# Mutating a nanobody against Rouxiella Fumarase D

The target was Fumarase D from Rouxiella, possibly a single domain of it, and the binder was a 117-residue nanobody.

Target sequence: MSYEEPNALYAEACKLIGDTAFHFAVMGKETNKSEIADFLKSTLREKKESQQSVEKSLLYAIKLLEESFDNESKESKSAFEDKACQKK

Starting nanobody: EVQLVESGGGLVQPGGSLRLSCAASGGTSGIGNIGWFRQAPGKEREFVAAIWRVFGDTAYADSVKGRFTISADNSKNTAYLQMNSLKPEDTAVYYCAKVDGGTPDDWGQGTLVTVSS

Predicted structure:
Amino acid sequence: MSYEEPNALYAEACKLIGDTAFHFAVMGKETNKSEIADFLKSTLREKKESQQSVEKSLLYAIKLLEESFDNESKESKSAFEDKACQKK
Amino acid sequence: EVQLVESGGGLVQPGGSLRLSCAASGGTSGIGNIGWFRQAPGKEREFVAAIWRVFGDTAYADSVKGRFTISADNSKNTAYLQMNSLKPEDTAVYYCAKVDGGTPDDWGQGTLVTVSS
Repeated sequence: MSYEEPNALYAEACKLIGDTAFHFAVMGKETNKSEIADFLKSTLREKKESQQSVEKSLLYAIKLLEESFDNESKESKSAFEDKACQKK
Repeated sequence: EVQLVESGGGLVQPGGSLRLSCAASGGTSGIGNIGWFRQAPGKEREFVAAIWRVFGDTAYADSVKGRFTISADNSKNTAYLQMNSLKPEDTAVYYCAKVDGGTPDDWGQGTLVTVSS
């Protein structure tokens, strides 16, 4: 019920997903949820290895993408079709 | 509202170098995510380089890899494009744009680079 509480964080996470899609497009890479998630996870690892601060939006973007994978059960597939983030 | 102003264009001989600047005013702190694009006469605007703050990463068009370097100085709200080993094919009007969220916008007015012997 509370998915609307962090609207600003959700919007920033969707921007990061769009940033990744653009990055992939200019590099000629295929764009799909799995590749976007892998890129964001590698970004997180690099920031932690470099002792840099990690944006909350980066963590949330990864969470959103991982939740869509976990929801591929029969029940989750129905909800996924209705509520998937529109970002590429 | 962010406004971007490009500078640093000019006439240079093949093999020469130029540094372009993209200065931002207004908006939130920092320069954000910036892309450089160029448009030669009679051609469509094409991607040159981009820099992403969160990713700590850059991307370059194949035609400029190894010759151009994009960077940013957040204290000055400015992004830079260092162009080395310039070729006549690099002649174009160069534009910077905000690329936050994956859609270029807030375009500058452009700065002309001419590479000619």

The site was mostly helical, with charged Lys15, Asp19 and Lys47 alongside His23 and the nonpolar Leu16, Phe22, Val26, Met27 and Phe39. All structures and binding outcomes were computed, not measured. Numbering is sequential along each chain, and every mutation was in the nanobody. Each step was compared with the working design, the best up to that point.

## 1. Trp52 to Ile and Phe55 to Glu

In CDR2, Trp52 lay against target Asp19, Phe22 and His23, and Phe55 against Asp19, Thr20, Phe39 and Leu40. Given both mutations, the binder was predicted to bind worse. No reliable pose emerged. Losing the aromatic rings and adding an acid near target Asp19 may both have hurt.

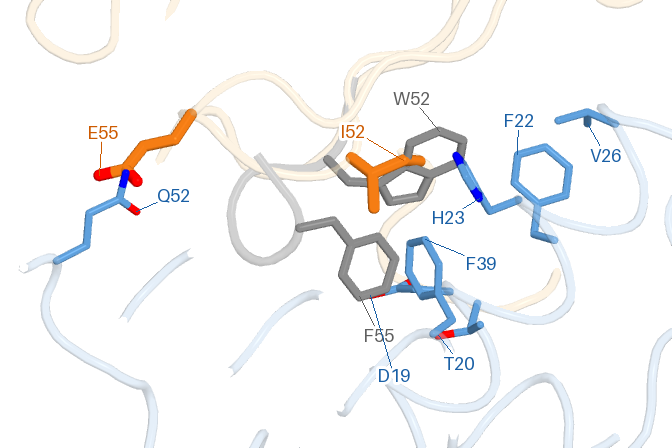
Trp52 to Ile and Phe55 to Glu overlaid on the earlier pose, with old side chains gray, new ones orange and target residues, including Asp19, Phe22 and Phe39, blue. Only one of the repeated predictions is pictured each time, with dashes for its possible hydrogen bonds; only those that persist from model to model count as bonds in the text.

## 2. Val99 to Ala and Gly102 to Gln

In CDR3, Val99 touched target Phe22, and the Gly102 backbone hydrogen-bonded to target Asp19. With these mutations in place, the binder underperformed the working design in prediction. Its placement was uncertain; alanine may have covered Phe22 less well, or glutamine crowded the loop.

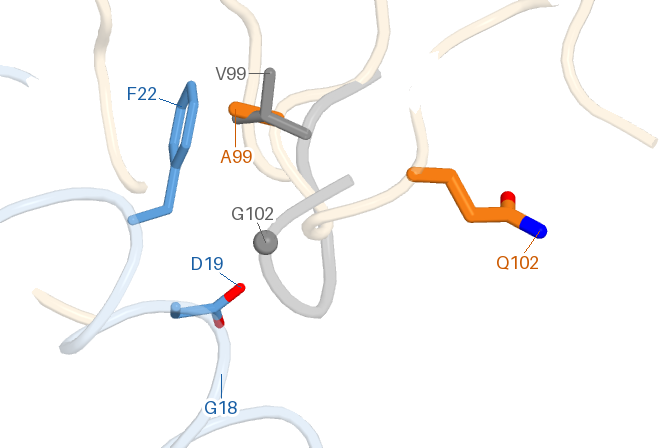
Val99 to Ala and Gly102 to Gln overlaid on the earlier pose, near target Asp19 and Phe22.

## 3. Gly56 to Ser and Pro104 to Leu

Gly56 had no steady contact, while Pro104 rested on target Phe22. Taking on this pair brought a predicted improvement in binding, and both were kept.

Leu104 still met Phe22, and Ser56 made no lasting contact. Elsewhere, Trp52 gained a hydrogen bond to target His23, and Asp100 a salt bridge to target Lys15. Replacing the rigid proline may have let CDR3 settle, although neither mutation was tested alone.

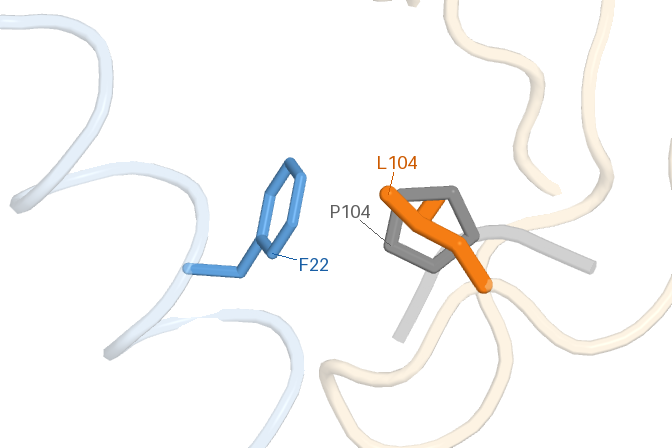
Pro104 to Leu beside target Phe22.

## 4. Phe55 to Tyr and Asp57 to Gly

Phe55 now contacted target Leu16, Asp19, Thr20 and Phe39, while Asp57 grazed His23 and Phe39. The variant's computed affinity was lower than the working design's. With no dependable pose, the cause was unclear; a hydroxyl may suit this largely nonpolar patch poorly, or glycine may have loosened CDR2.

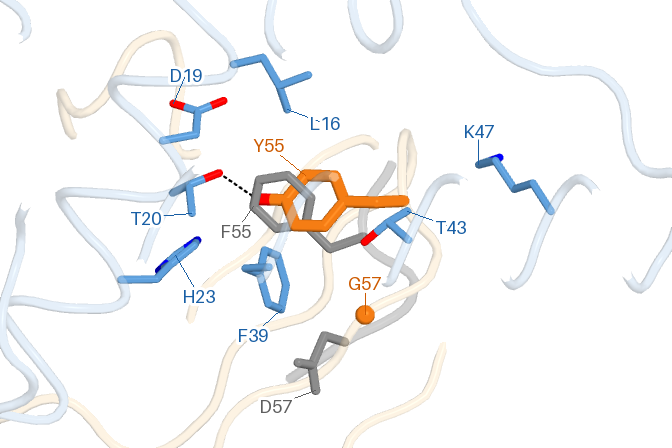
Phe55 to Tyr and Asp57 to Gly near target Leu16, His23 and Phe39.

## 5. Asp100 to Pro and Gly101 to Leu

Asp100 formed the salt bridge with target Lys15, and the Gly101 backbone bonded to target Asp19. So mutated, the binder was expected to bind far worse. It could not be placed reliably. Proline removed the charge, and either mutation could have distorted the backbone facing Asp19.

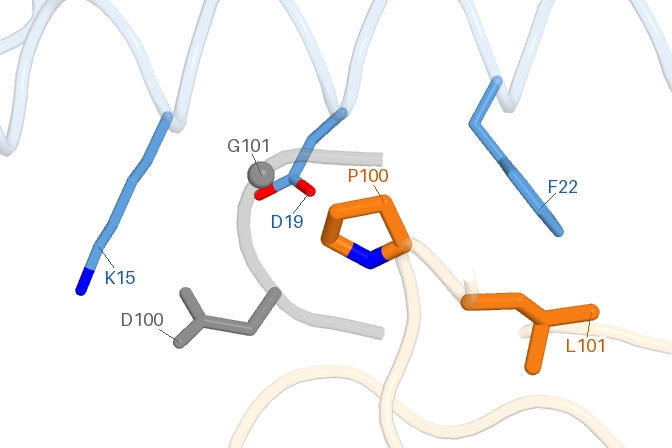
Asp100 to Pro and Gly101 to Leu overlaid on the earlier pose, near target Lys15 and Asp19.

## 6. Asp57 to Arg and Asp100 to Glu

Asp57 brushed target His23 and Phe39, and Asp100 paired with target Lys15. With both replaced, the modelled binder fell far below the working design. Its pose was unresolved. Glutamate kept the charge, so its extra length, or the bulk and reversed charge of Arg57, may have been responsible.

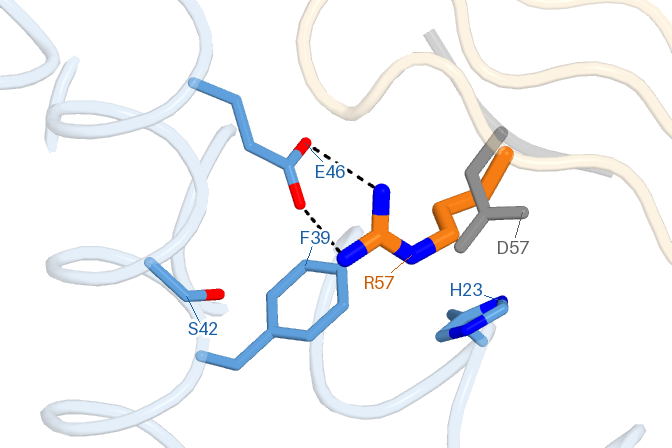
Asp57 to Arg near target His23, Phe39 and Glu46.

## 7. Ala59 to His and Gly102 to Ala

Ala59 touched target Met27, and Gly102 bonded through its backbone to target Asp19. The predicted result was a large loss of binding. No trustworthy pose was found, and either position may have lacked room for a larger residue.

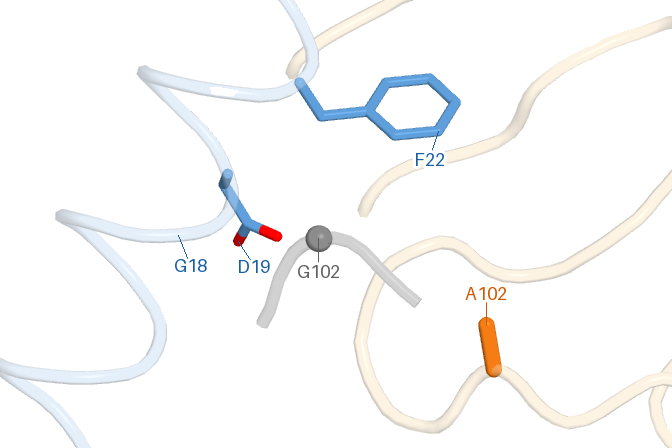
Gly102 to Ala overlaid on the earlier pose, near target Gly18, Asp19 and Phe22.

## 8. Gly101 to Phe and Leu104 to Phe

The Gly101 backbone engaged target Asp19, and Leu104 lay against target Phe22. This variant's predicted affinity was far lower than the working design's. Its position was uncertain, and the added rings may have held CDR3 away from the helix.

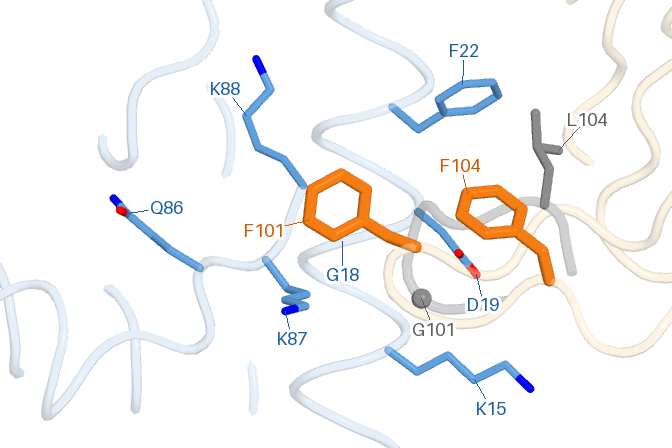
Gly101 to Phe and Leu104 to Phe near target Lys15, Asp19 and Phe22.

## 9. Gly102 to Trp

Gly102 offered target Asp19 a backbone hydrogen bond. Given tryptophan there, the binder was predicted to bind far worse, and no pose was dependable. This single mutation suggested a need for glycine's small size or backbone freedom, consistent with the glutamine and alanine variants.

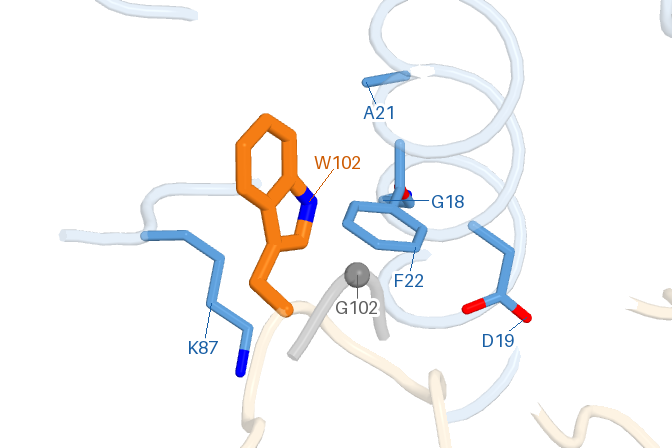
Gly102 to Trp near target Gly18, Asp19 and Phe22.

## 10. Gly101 to Arg

Gly101 likewise bonded to target Asp19 through its backbone. With arginine in place, the binder greatly underperformed the working design in prediction and had no settled pose. Arginine could in principle pair with Asp19, but, as with leucine and phenylalanine, its bulk probably obstructed the loop's close approach.

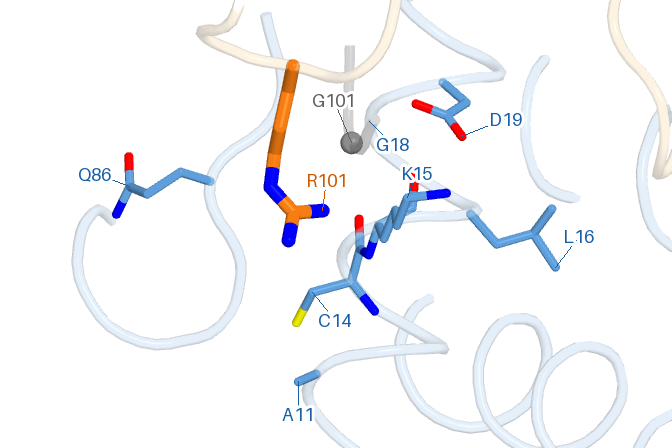
Gly101 to Arg near target Lys15, Leu16 and Asp19.

## 11. Phe55 to Leu

Phe55 sat against target Leu16, Asp19, Thr20 and Phe39. The mutation produced a predicted improvement in binding and was carried forward.

Leu55 retained target Leu16, Thr20 and Phe39, and exchanged Asp19 for His23. A smaller nonpolar side chain apparently fitted this patch better, which also agreed with the poorer variants carrying glutamate or tyrosine.

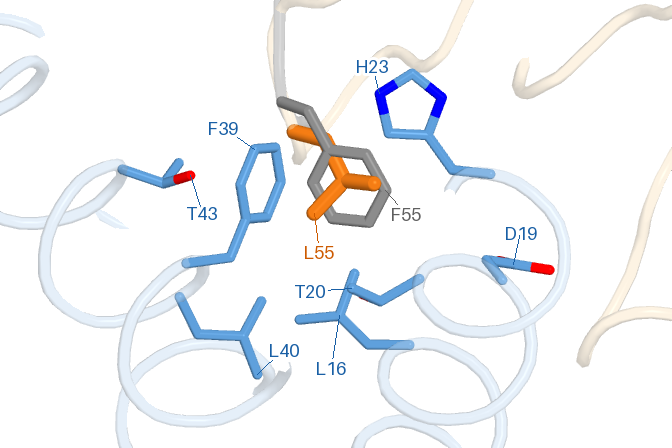
Phe55 to Leu among target Leu16, Thr20, His23 and Phe39.

## 12. Arg53 to Trp and Val54 to Trp

Arg53 lightly contacted target Glu55. Val54 touched target Leu16 and Glu55, and its backbone bonded to Lys47. The variant's computed affinity was far below the working design's. No reliable pose emerged; adjacent tryptophans may have been too bulky for the tip of CDR2.

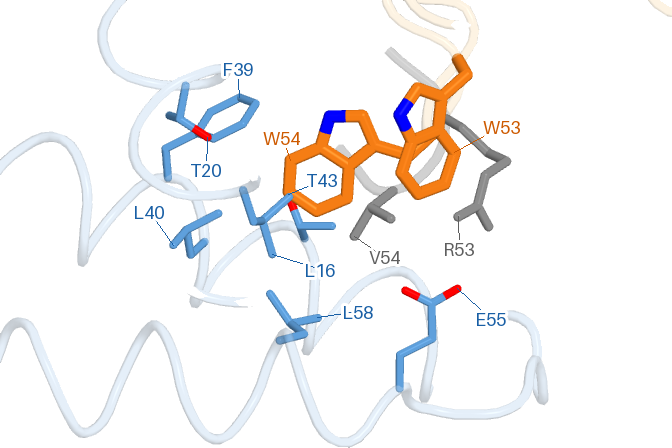
Arg53 to Trp and Val54 to Trp near target Leu16, Phe39 and Glu55.

## 13. Ala59 to Leu

Ala59 rested against target Met27. Given leucine there, the binder was expected to bind far worse.

Leu59 reached target His23, Val26 and Met27, but His23 lost its hydrogen bond with the binder's Trp52 and its contact with Leu55. The larger side chain seemed to gain contacts by unseating its neighbours, in keeping with the histidine variant.

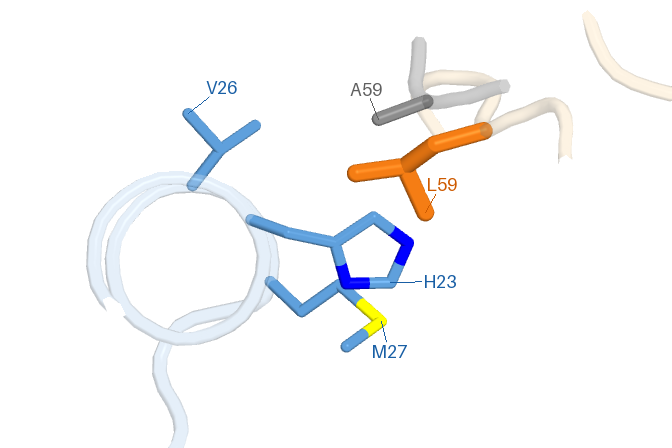
Ala59 to Leu beside target His23, Val26 and Met27.

## 14. Asn33 to Gln and Asp100 to Gly

Asn33, in CDR1, hydrogen-bonded to target Asp19, and Asp100 paired with target Lys15. With both mutations in place, the modelled binder trailed the working design by a wide margin. Its placement was doubtful. Glycine could not form the salt bridge, and glutamine may have overreached Asp19.

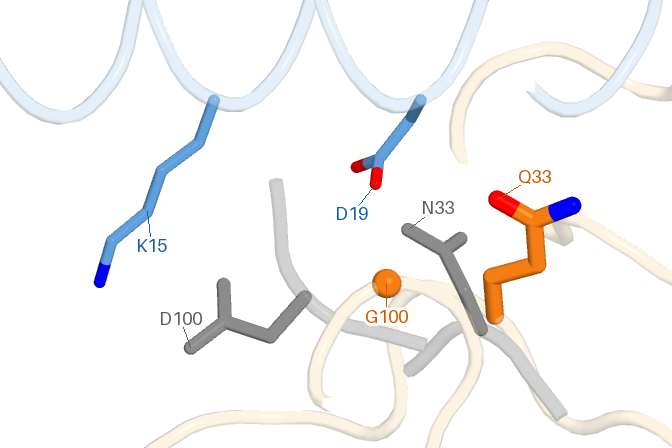
Asn33 to Gln and Asp100 to Gly overlaid on the earlier pose, near target Lys15 and Asp19.

## 15. Asp100 to Ala and Gly101 to Tyr

Asp100 bridged to target Lys15, and the Gly101 backbone to target Asp19. A large loss of binding was predicted. The pose was unresolved, but lost charge and added bulk at position 101 were both plausible causes.

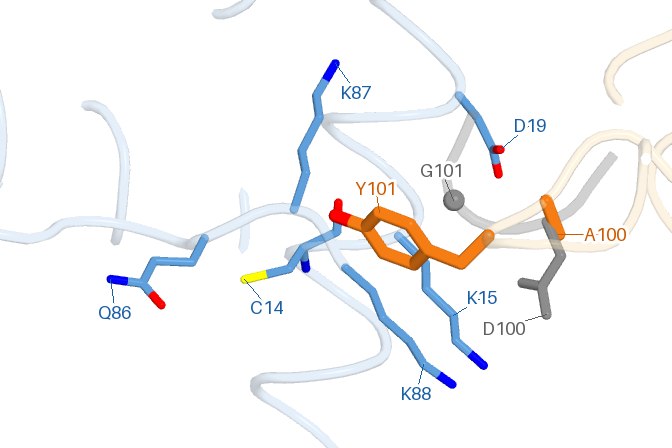
Asp100 to Ala and Gly101 to Tyr overlaid on the earlier pose, near target Lys15 and Asp19.

## 16. Val54 to Gln and Ala59 to Glu

Val54 contacted target Leu16, Lys47 and Glu55, and Ala59 touched target Met27. The variant's expected affinity was far lower than the working design's. It could not be placed with confidence, perhaps because longer, polar side chains suited neither Leu16 nor Met27.

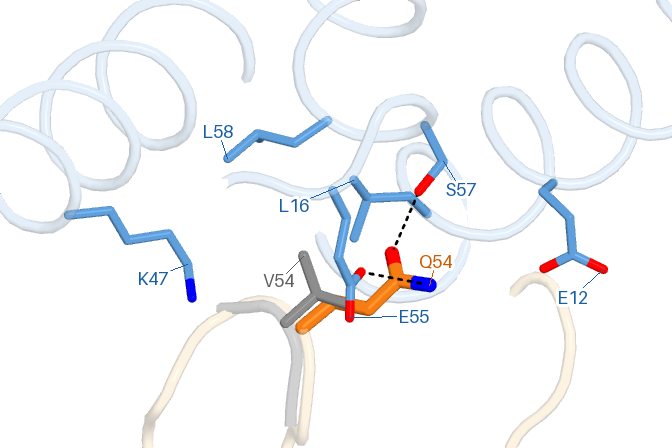
Val54 to Gln near target Leu16, Lys47 and Glu55.

## 17. Asn33 to Asp and Asp100 to Ser

Asn33 bonded to target Asp19, and Asp100 to target Lys15. Given this pair, the binder was predicted to bind far worse.

Asp33 put a negative charge beside Asp19, while Ser100 only skimmed Lys15 and Asp19. Trp52 lost its bond to target His23, and Leu55 shifted from target Thr20 and His23 to Asp19. Repulsion and the missing salt bridge probably both contributed.

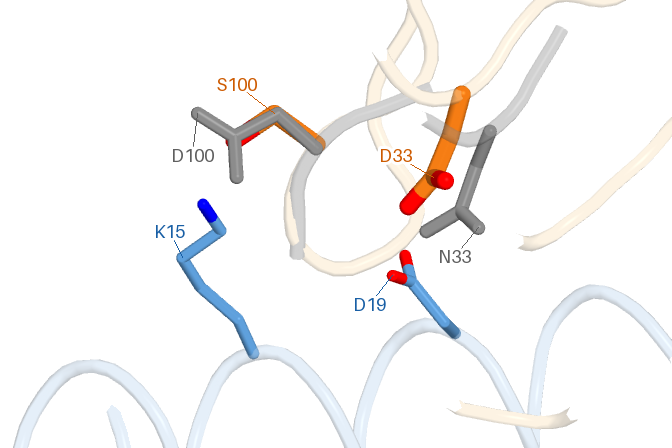
Asn33 to Asp and Asp100 to Ser beside target Lys15 and Asp19.

## 18. Val99 to His and Asp105 to Thr

Val99 touched target Phe22, and Asp105 had no persistent contact. With these mutations in place, the binder outperformed the working design in prediction, and both were kept.

His99 still met Phe22, while Thr105 made no steady contact. Trp52 switched its hydrogen bond from target His23 to the Asp19 backbone, Leu55 left target Thr20 and His23 for Asp19, and Asp100 came close to the like-charged Asp19. A ring may suit Phe22, but these mixed changes did not clearly explain the gain, and neither mutation was isolated.

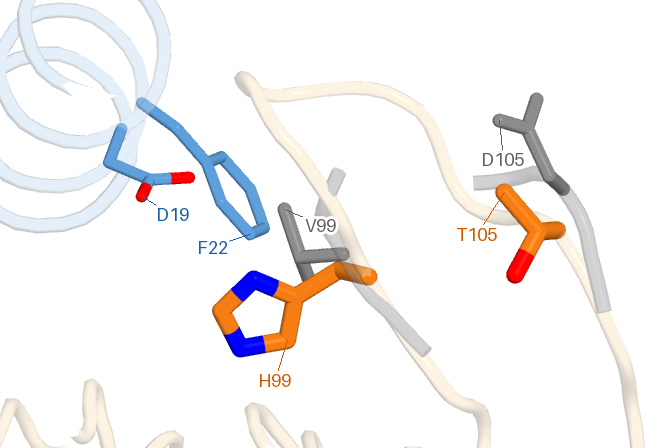
Val99 to His and Asp105 to Thr near target Asp19 and Phe22.

## The resulting design

The best design carried Phe55 to Leu, Gly56 to Ser, Val99 to His, Pro104 to Leu and Asp105 to Thr. It was predicted to bind far better than the starting nanobody, with moderate confidence in its interface.

Final nanobody: EVQLVESGGGLVQPGGSLRLSCAASGGTSGIGNIGWFRQAPGKEREFVAAIWRVLSDTAYADSVKGRFTISADNSKNTAYLQMNSLKPEDTAVYYCAKHDGGTLTDWGQGTLVTVSS

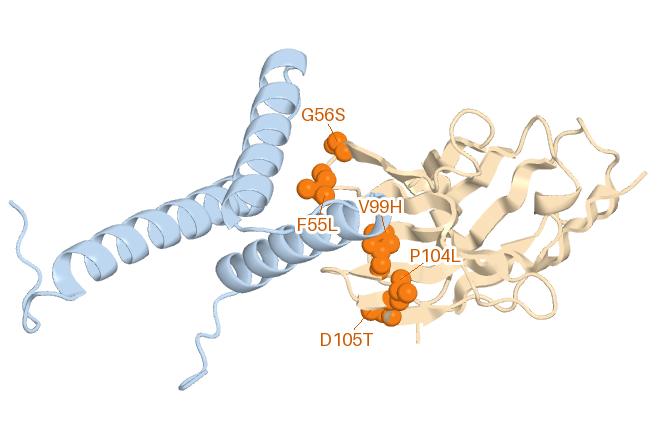
The final complex, with the target pale blue, the binder pale orange and the mutated side chains as orange spheres.

## What the target wants from a binder

The predictions favored neutral hydrogen-bond partners for target Asp19, supplied by Asn33, Trp52 and the Gly101 backbone, and an aspartate at position 100 for target Lys15. Target Phe22 was covered by rings and nonpolar side chains from Trp52, His99 and Leu104. Compact nonpolar residues suited the rest: Val54 against target Leu16, Leu55 against Phe39 and Ala59 against Met27. Framework Phe47 covered target Val26, while Ser56 and the Val54 backbone bonded to target Lys47.

The predictions disfavored replacing Gly101 or Gly102, although only Gly101 retained its bond to Asp19 in the final model, and enlarging Ala59. They also argued against an acid at position 33, larger or polar residues at 54 and 55, and replacing Asp100, though that evidence came only from paired mutations.